The target is a bacterial TfoX N-terminal domain-containing protein.

Target sequence: MAKPEHTPDPEVVAAFDAMIAGVPGVVRKGAQMPYVSVNGNMFASISKANVIGLRLGKVDLAEFLEAFETISFEGVPGHFMKEYAAVPYTLLAQPDTLRAWFARSYAHASALKPKATKR

Starting nanobody, numbered sequentially along the chain: QVQLVESGGGLVQAGGSLRLSCAASGFTNFLAVNAWFRRAPGKEREFVAAIRFLGDTTYYADSVKGRFTISRDHAKNTVSLQMNSLRPEDTAVYYCAASIVLQRAFTREEDYDYWGQGTRVTVSA

Here is the predicted structure of the unmutated complex.
């Protein structure tokens, strides 16, 4: 069938949900590009390329990129997002480790200036 | 870049078994789908089997279902193809392939970003 609309990969969505469960009360939003936010600040998402992006503060970001030998997150083709690291598929097989980093991401995002959300 | 190297090919009698292995090196953290293709003499390269990194879900061409098993060792970054009940028509050069995109169809050559050099399997009658 023709399928112009993107549907996120179910296994990546399941991994994303397992990750965000590390912080109670965080709710996944978005249909084609799932994401989570706190106080209007997005801090994790699944791109249309089915890659999880995780927002981190400066020190944590540098540590994450080195520790997991990864790169900046490409939110849409050609656009690498500041403060975001791409979560490699090898890390999705380490759910406890990923949840610990998600908690660091949440802490960083919670400390940002709140933003108004217009949805 | 990703480099893929196949091994395990050889000569085997019909009804026999072989195990192919594909070692991945380089920037492998984002490999999402691994596959085996084969090219028989005078034919186009055709899909044999694929495995997704997440969930280890497997897919097989109809001609090999029940006889071939694809598997993955995440710690060693290797993918194997166990080939049982081999037939002369399984004679081909077998190629390992890999993709970094989960949403691609997985049965066509253009669905894969990286390719190995191939390993020859000959099944004698």
């Amino acid at each position: 069938m023709a399928k112009p609309e993107h549907t996120p990969d179910p296994e990546v969505v399941a991994a994303f949900d397992a990750m965000i469960a590390g912080v109670p009360g965080v709710v996944r939003k978005g249909a084609q590009m799932p994401y989570v936010s706190v106080n209007g600040n997005m801090f994790a998402s699944i791109s249309k390329a089915n890659v999880i992006g995780l927002r981190l503060g400066k020190v944590d970001l540098a540590e994450f990129l080195e520790a997991f030998e990864t790169i900046s997150f490409e939110g849409v083709p050609g656009h690498f997002m500041k403060e975001y690291a791409a979560v490699p598929y090898t890390l999705l097989a380490q759910p406890d480790t990923l949840r610990a980093w998600f908690a660091r991401s949440y802490a960083h995002a919670s400390a940002l200036k709140p933003k108004a959300t217009k949805r | 870049q990703v480099q893929l190297v196949e091994s395990g090919g050889g000569l085997v009698q019909a009804g026999g078994s072989l195990r192919l292995s594909c070692a991945a090196s380089g920037f492998t953290n984002f490999l999402a789908v691994n596959a085996w293709f084969r090219r028989a003499p005078g034919k186009e390269r055709e899909f044999v089997a694929a495995i997704r990194f997440l969930g280890d879900t497997t897919y097989y061409a109809d001609s090999v279902k029940g006889r071939f098993t694809i598997s993955r060792d995440h710690a060693k970054n290797t993918v194997s193809l166990q080939m049982n009940s081999l037939r002369p028509e399984d004679t081909a050069v077998y190629y390992c392939a890999a993709s970094i995109v989960l949403q691609r169809a997985f049965t066509r050559e253009e669905d894969y970003d990286y390719w190995g050099q191939g390993t020859r399997v000959t099944v004698s009658a």

All structures and effects on binding here are computed, not measured.

The first design makes the binder changes R52H, F53V, G55Y and Q103N. In CDR2, R52 forms salt bridges with target D9 and E11, F53 rests against target Y89 and T90, and G55 grazes E11. Q103 in CDR3 has no lasting contact. The set is a predicted loss for binding, so the starting nanobody remains the working design. The variant cannot be placed reliably on the target. Losing the charge pairing may contribute, but the changes are not separated.

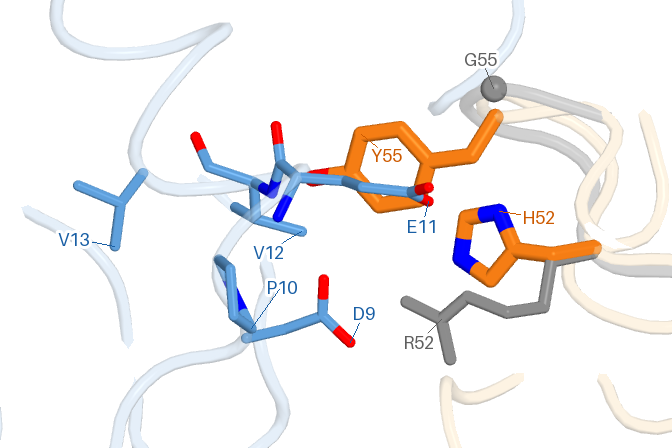
G55Y and R52H laid onto the earlier pose near target D9, E11 and V12, with old side chains gray, new ones orange and target residues blue. Only one of the repeated predictions is pictured each time, with dashes for its possible hydrogen bonds; a bond that most other predictions lack is treated as absent in the text.

Next come F27N and F53L. Binder F27 in CDR1 only brushes target E69, while F53 lies against target Y89 and T90. The variant is predicted to associate more readily and becomes the working design. N27 makes no stable contact, and L53 keeps Y89 but loses T90. These contacts do not explain the gain.

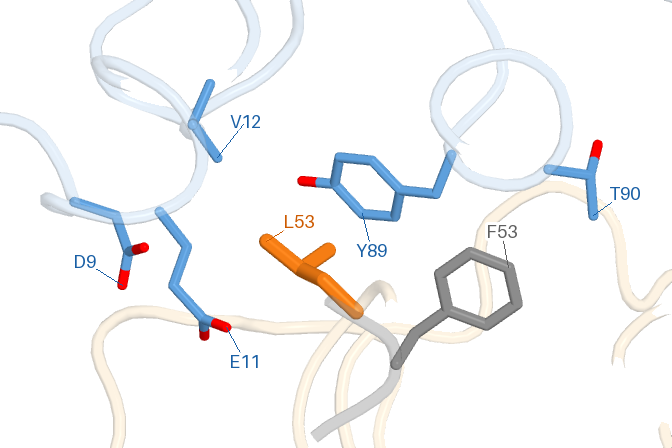
F53L beside target Y89 and T90.

F30N is paired with Q103Y. Binder F30 in CDR1 sits against target A86, V87, P88 and Y89, whereas Q103 has no regular partner. The modelled grip is far looser than before, and the pair is dropped. No dependable binding geometry emerges. A small polar amide probably covers this largely nonpolar patch poorly, although Q103Y may share the blame.

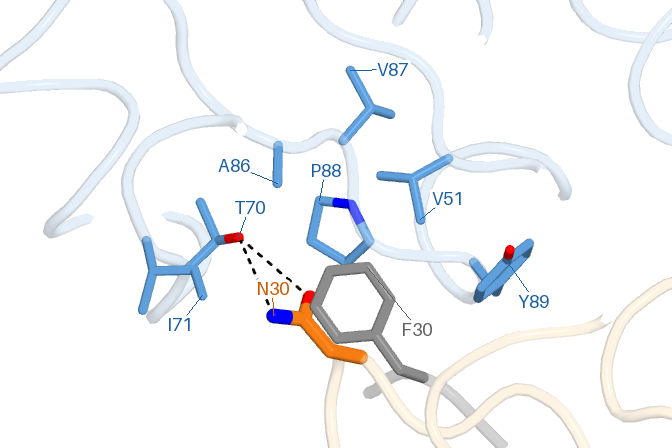
F30N beside target A86, V87, P88 and Y89.

The next design combines F30W, L31V, L54V and L102F. Binder F30 covers target A86 through Y89, L31 skims Y89, L54 meets target L92, and L102 in CDR3 contacts target D9, N50 and Y89. Together they are a computed loss for binding and are not kept. The new contacts are uncertain. All the replacements remain hydrophobic, which suggests that shape matters as well as nonpolar character.

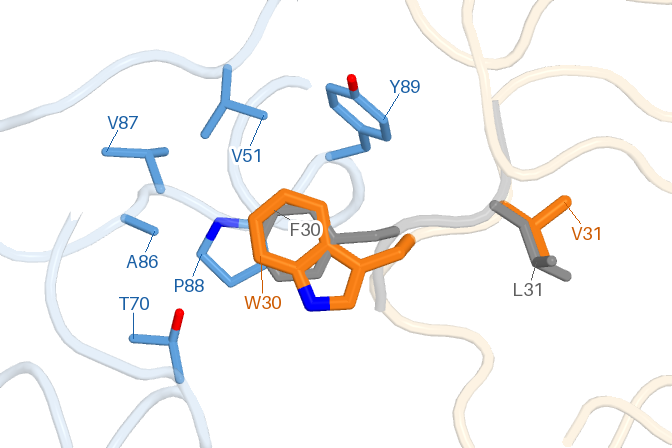
F30W and L31V near target A86, V87, P88 and Y89.

N27F and G55S alter two binder positions that currently lack a consistent contact. The variant is expected to associate about as readily as the working design, which stays unchanged. F27 brushes target E69, and S55 hydrogen-bonds to target E11. Such a bond may do little more than replace one with water.

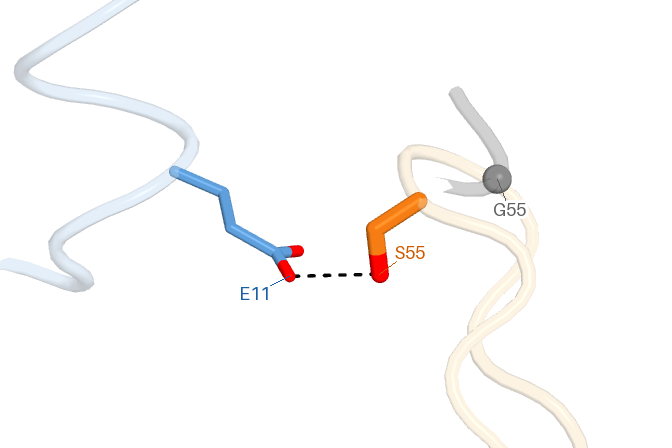
G55S beside target E11.

L53W is tried alone, replacing the binder leucine that leans on target Y89. The predicted grip is looser than before, so leucine stays. The variant has no reliable placement. The bulky indole may fit poorly in a space that accepts leucine or phenylalanine.

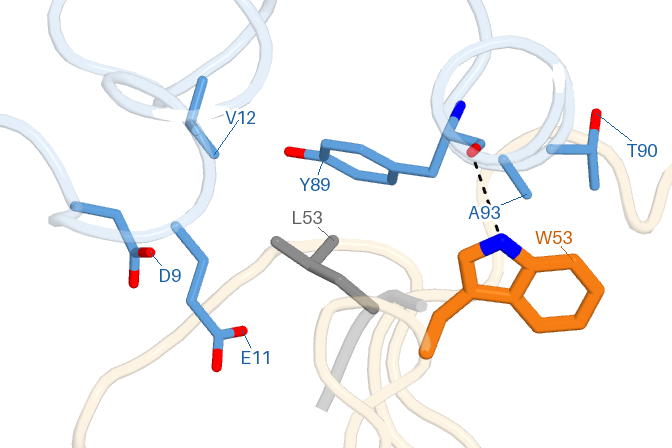
L53W near target Y89, T90 and A93.

L53M and T57H both fall in CDR2, where L53 contacts target Y89 and T57 just reaches target E11. The pair is a predicted loss for binding and is set aside. Its contacts cannot be assigned. Flexible methionine might pack less securely against the tyrosine, or histidine might disturb the loop near E11.

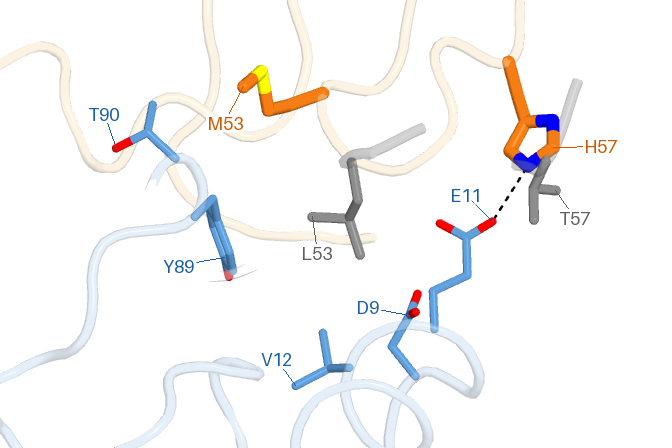
L53M and T57H near target E11, Y89 and T90.

N29W comes with L53S. Binder N29 in CDR1 hydrogen-bonds to the backbone of target F68 and E69, rests on P88, and bonds through its own backbone to that of Y89. Binder L53 also touches Y89. The variant is modelled to associate far less readily and is discarded. Its position on the target is unresolved. Tryptophan probably cannot reproduce the compact amide's hydrogen bonds, and serine offers Y89 little nonpolar surface, so either could be costly.

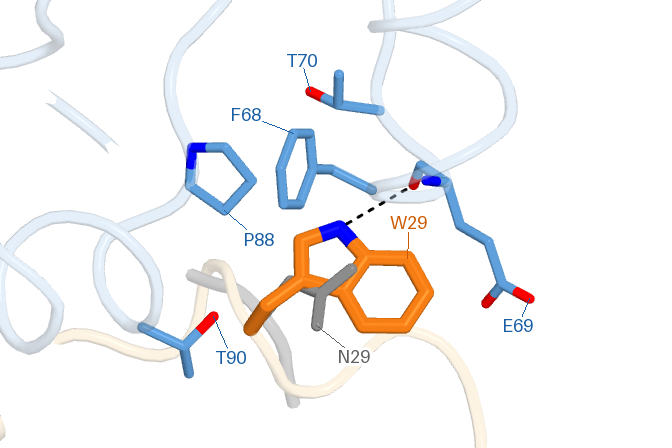
N29W near target F68, E69 and P88.

F30M, A32F, D56H and L102N are made together. Binder F30 covers target A86 through Y89, A32 sits against Y89, and L102 meets target D9, N50 and Y89. D56 has no persistent contact. The combination is a large computed loss for binding and is not carried forward. Without a trustworthy pose, crowding at position 32 and lost nonpolar packing at 30 and 102 are only possible explanations.

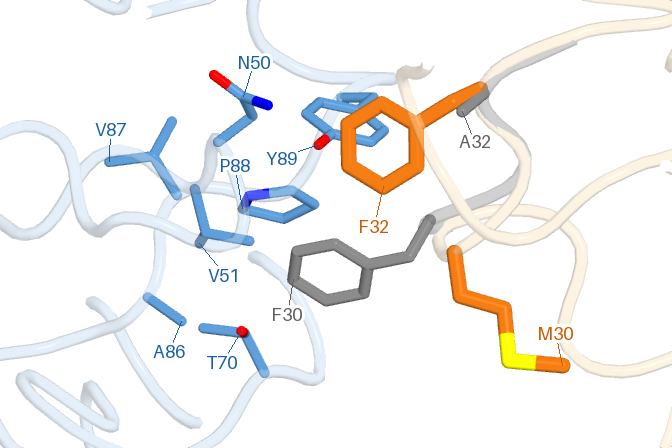
F30M and A32F laid onto the earlier pose near target A86, V87, P88 and Y89.

Another design makes L53F, G55S and L102Y. Binder L53 touches target Y89, G55 has no regular partner, and L102 lies against target D9, N50 and Y89. The variant is predicted to associate more readily and becomes the working design. F53 regains target T90 alongside Y89, and S55 both touches and hydrogen-bonds to target E11. Y102 spreads over target D9, E11, V12 and Y89, hydrogen-bonds to E11 and makes a backbone hydrogen bond to N50. A ring tipped with a hydroxyl plausibly suits this mix of nonpolar and acidic groups, but the gain belongs to the three changes jointly.

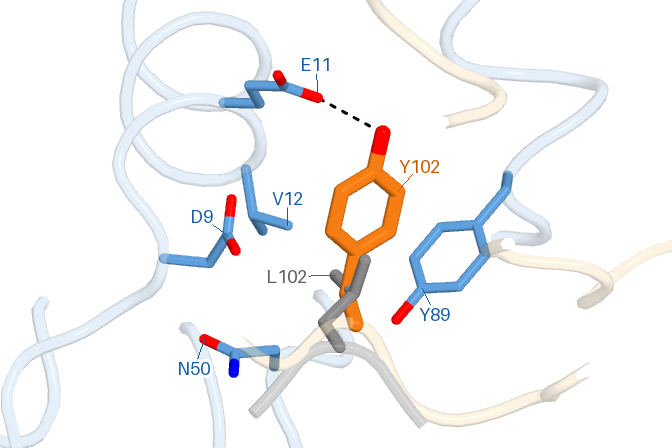
L102Y among target D9, E11, V12, N50 and Y89.

F30W, L31K, A32I and Y102G follow. All four original binder residues touch target Y89, L31 only lightly. F30 also covers target A86 through P88, and Y102 engages target D9, E11, V12 and N50. The expected grip is far looser than before, and the working design stands. No clear pose is found. Glycine removes the tyrosine's ring and hydroxyl, while larger side chains at 30 and 32 may crowd the target loop.

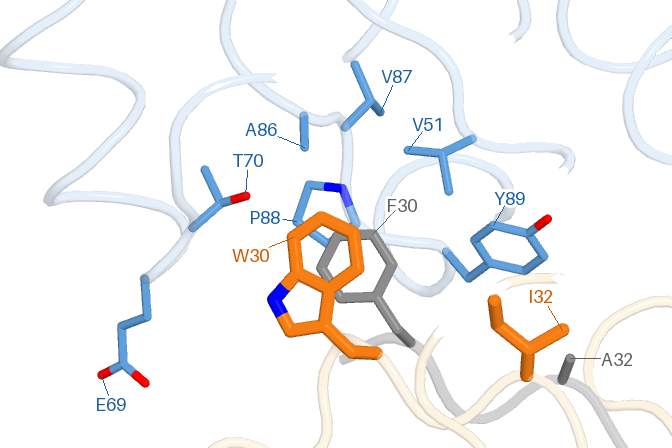
F30W and A32I near target A86, V87, P88 and Y89.

L31I changes only the CDR1 leucine that skims target Y89. It is a predicted gain for binding and joins the working design. I31 touches Y89 just as lightly, so the contacts offer no explanation. The beta-branched side chain may subtly influence the shape of CDR1.

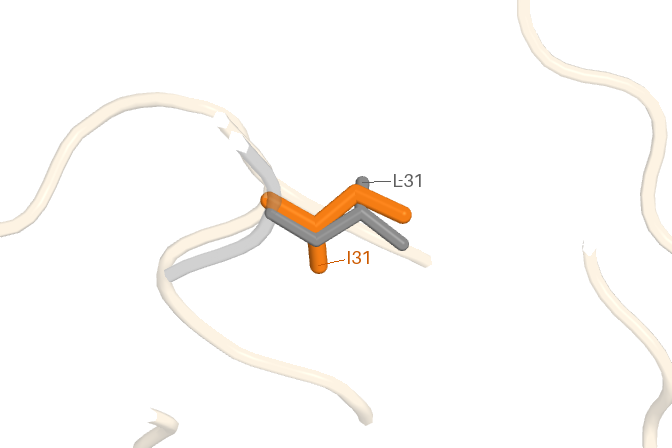
L31I, with no target residue close enough to be drawn.

R52H is now made alone, at the binder arginine that forms salt bridges with target D9 and E11. The variant is computed to associate far less readily, so R52 stays. H52 merely grazes E11, and the salt bridges are gone. Histidine is shorter and mostly uncharged at neutral pH, so this acidic patch appears to need arginine's reach and charge.

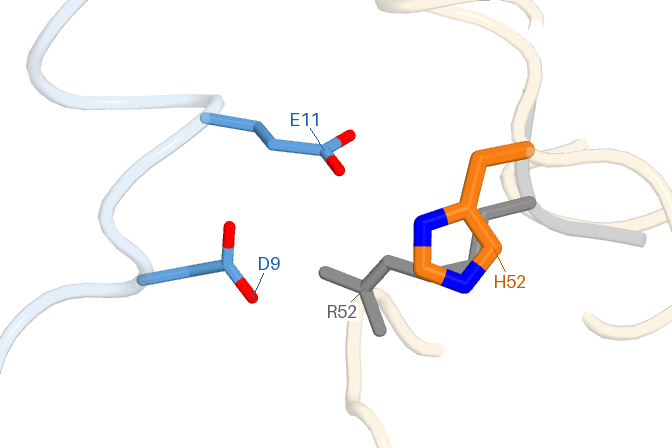
R52H beside target D9 and E11.

N27F, V33A and N34D in CDR1 are combined with R104S in CDR3. None of the original residues holds a contact with the target. The modelled grip is tighter than before, and all four enter the working design. F27 brushes target E69 and S104 brushes target D9, while A33 and D34 have no stable partners. Such faint contacts do not account for the gain, though an indirect effect on the loops is possible.

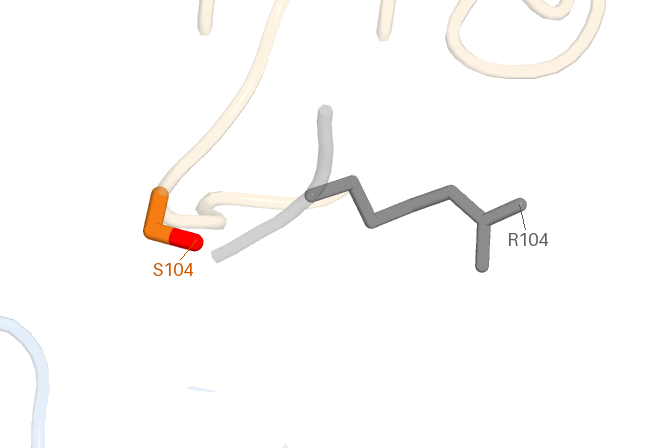
R104S with the old binder laid onto the new pose and no target residue close enough to be drawn.

N29L, F30H and Q103P are tried together. Binder N29 hydrogen-bonds to the backbone of target F68 and E69, rests on P88, and pairs its backbone with those of Y89 and T90. Binder F30 covers target A86 through Y89, and Q103 now grazes target D9. The set is a large predicted loss for binding and is rejected. The variant cannot be positioned with confidence. Likely costs are that leucine lacks the amide's hydrogen bonds and histidine is more polar than phenylalanine, and proline may also distort CDR3.

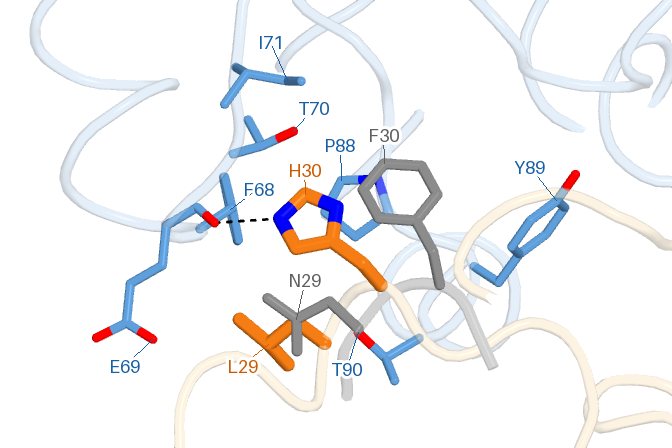
N29L and F30H near target F68, E69, P88 and Y89.

The best design overall carries L31I, V33A, N34D, G55S, L102Y and R104S, with positions 27 and 53 back at their original phenylalanines. It is predicted to bind far better than the starting nanobody, with a confidently modelled interface.

Final sequence: QVQLVESGGGLVQAGGSLRLSCAASGFTNFIAADAWFRRAPGKEREFVAAIRFLSDTTYYADSVKGRFTISRDHAKNTVSLQMNSLRPEDTAVYYCAASIVYQSAFTREEDYDYWGQGTRVTVSA

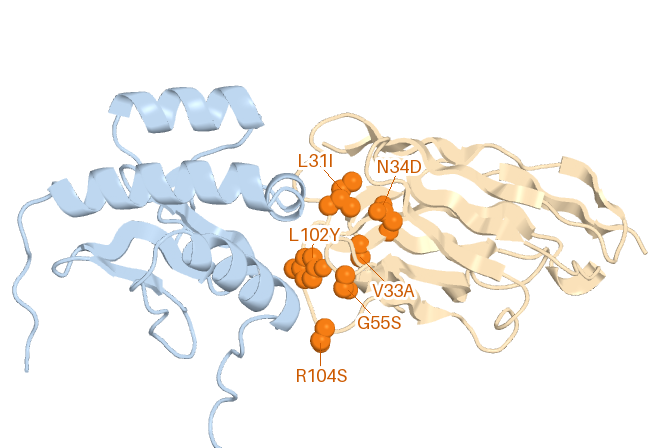
The whole final complex, with the target pale blue, the binder pale orange and side chains that differ from the start as orange spheres.

The predictions favor a binder that engages both the target's A86 to Y89 stretch and its acidic D9 and E11. In CDR1, this means a compact amide at N29 to bond with the target backbone, a phenyl ring at F30 to cover the nonpolar patch, and a small A32 against target Y89. Isoleucine is preferred to leucine at binder position 31. In CDR2, phenylalanine or leucine at 53 meets target Y89, and L54 supplies nonpolar contact with target V12 and L92. At the acidic patch, the binder's long, positive R52 has the clearest support, with S55 and Y102 adding hydrogen bonds to target E11.

The predictions argue directly against histidine at binder position 52 and tryptophan at 53. They also discourage replacing N29 or F30, enlarging A32, or putting asparagine or glycine at 102, although that evidence comes only from combined changes.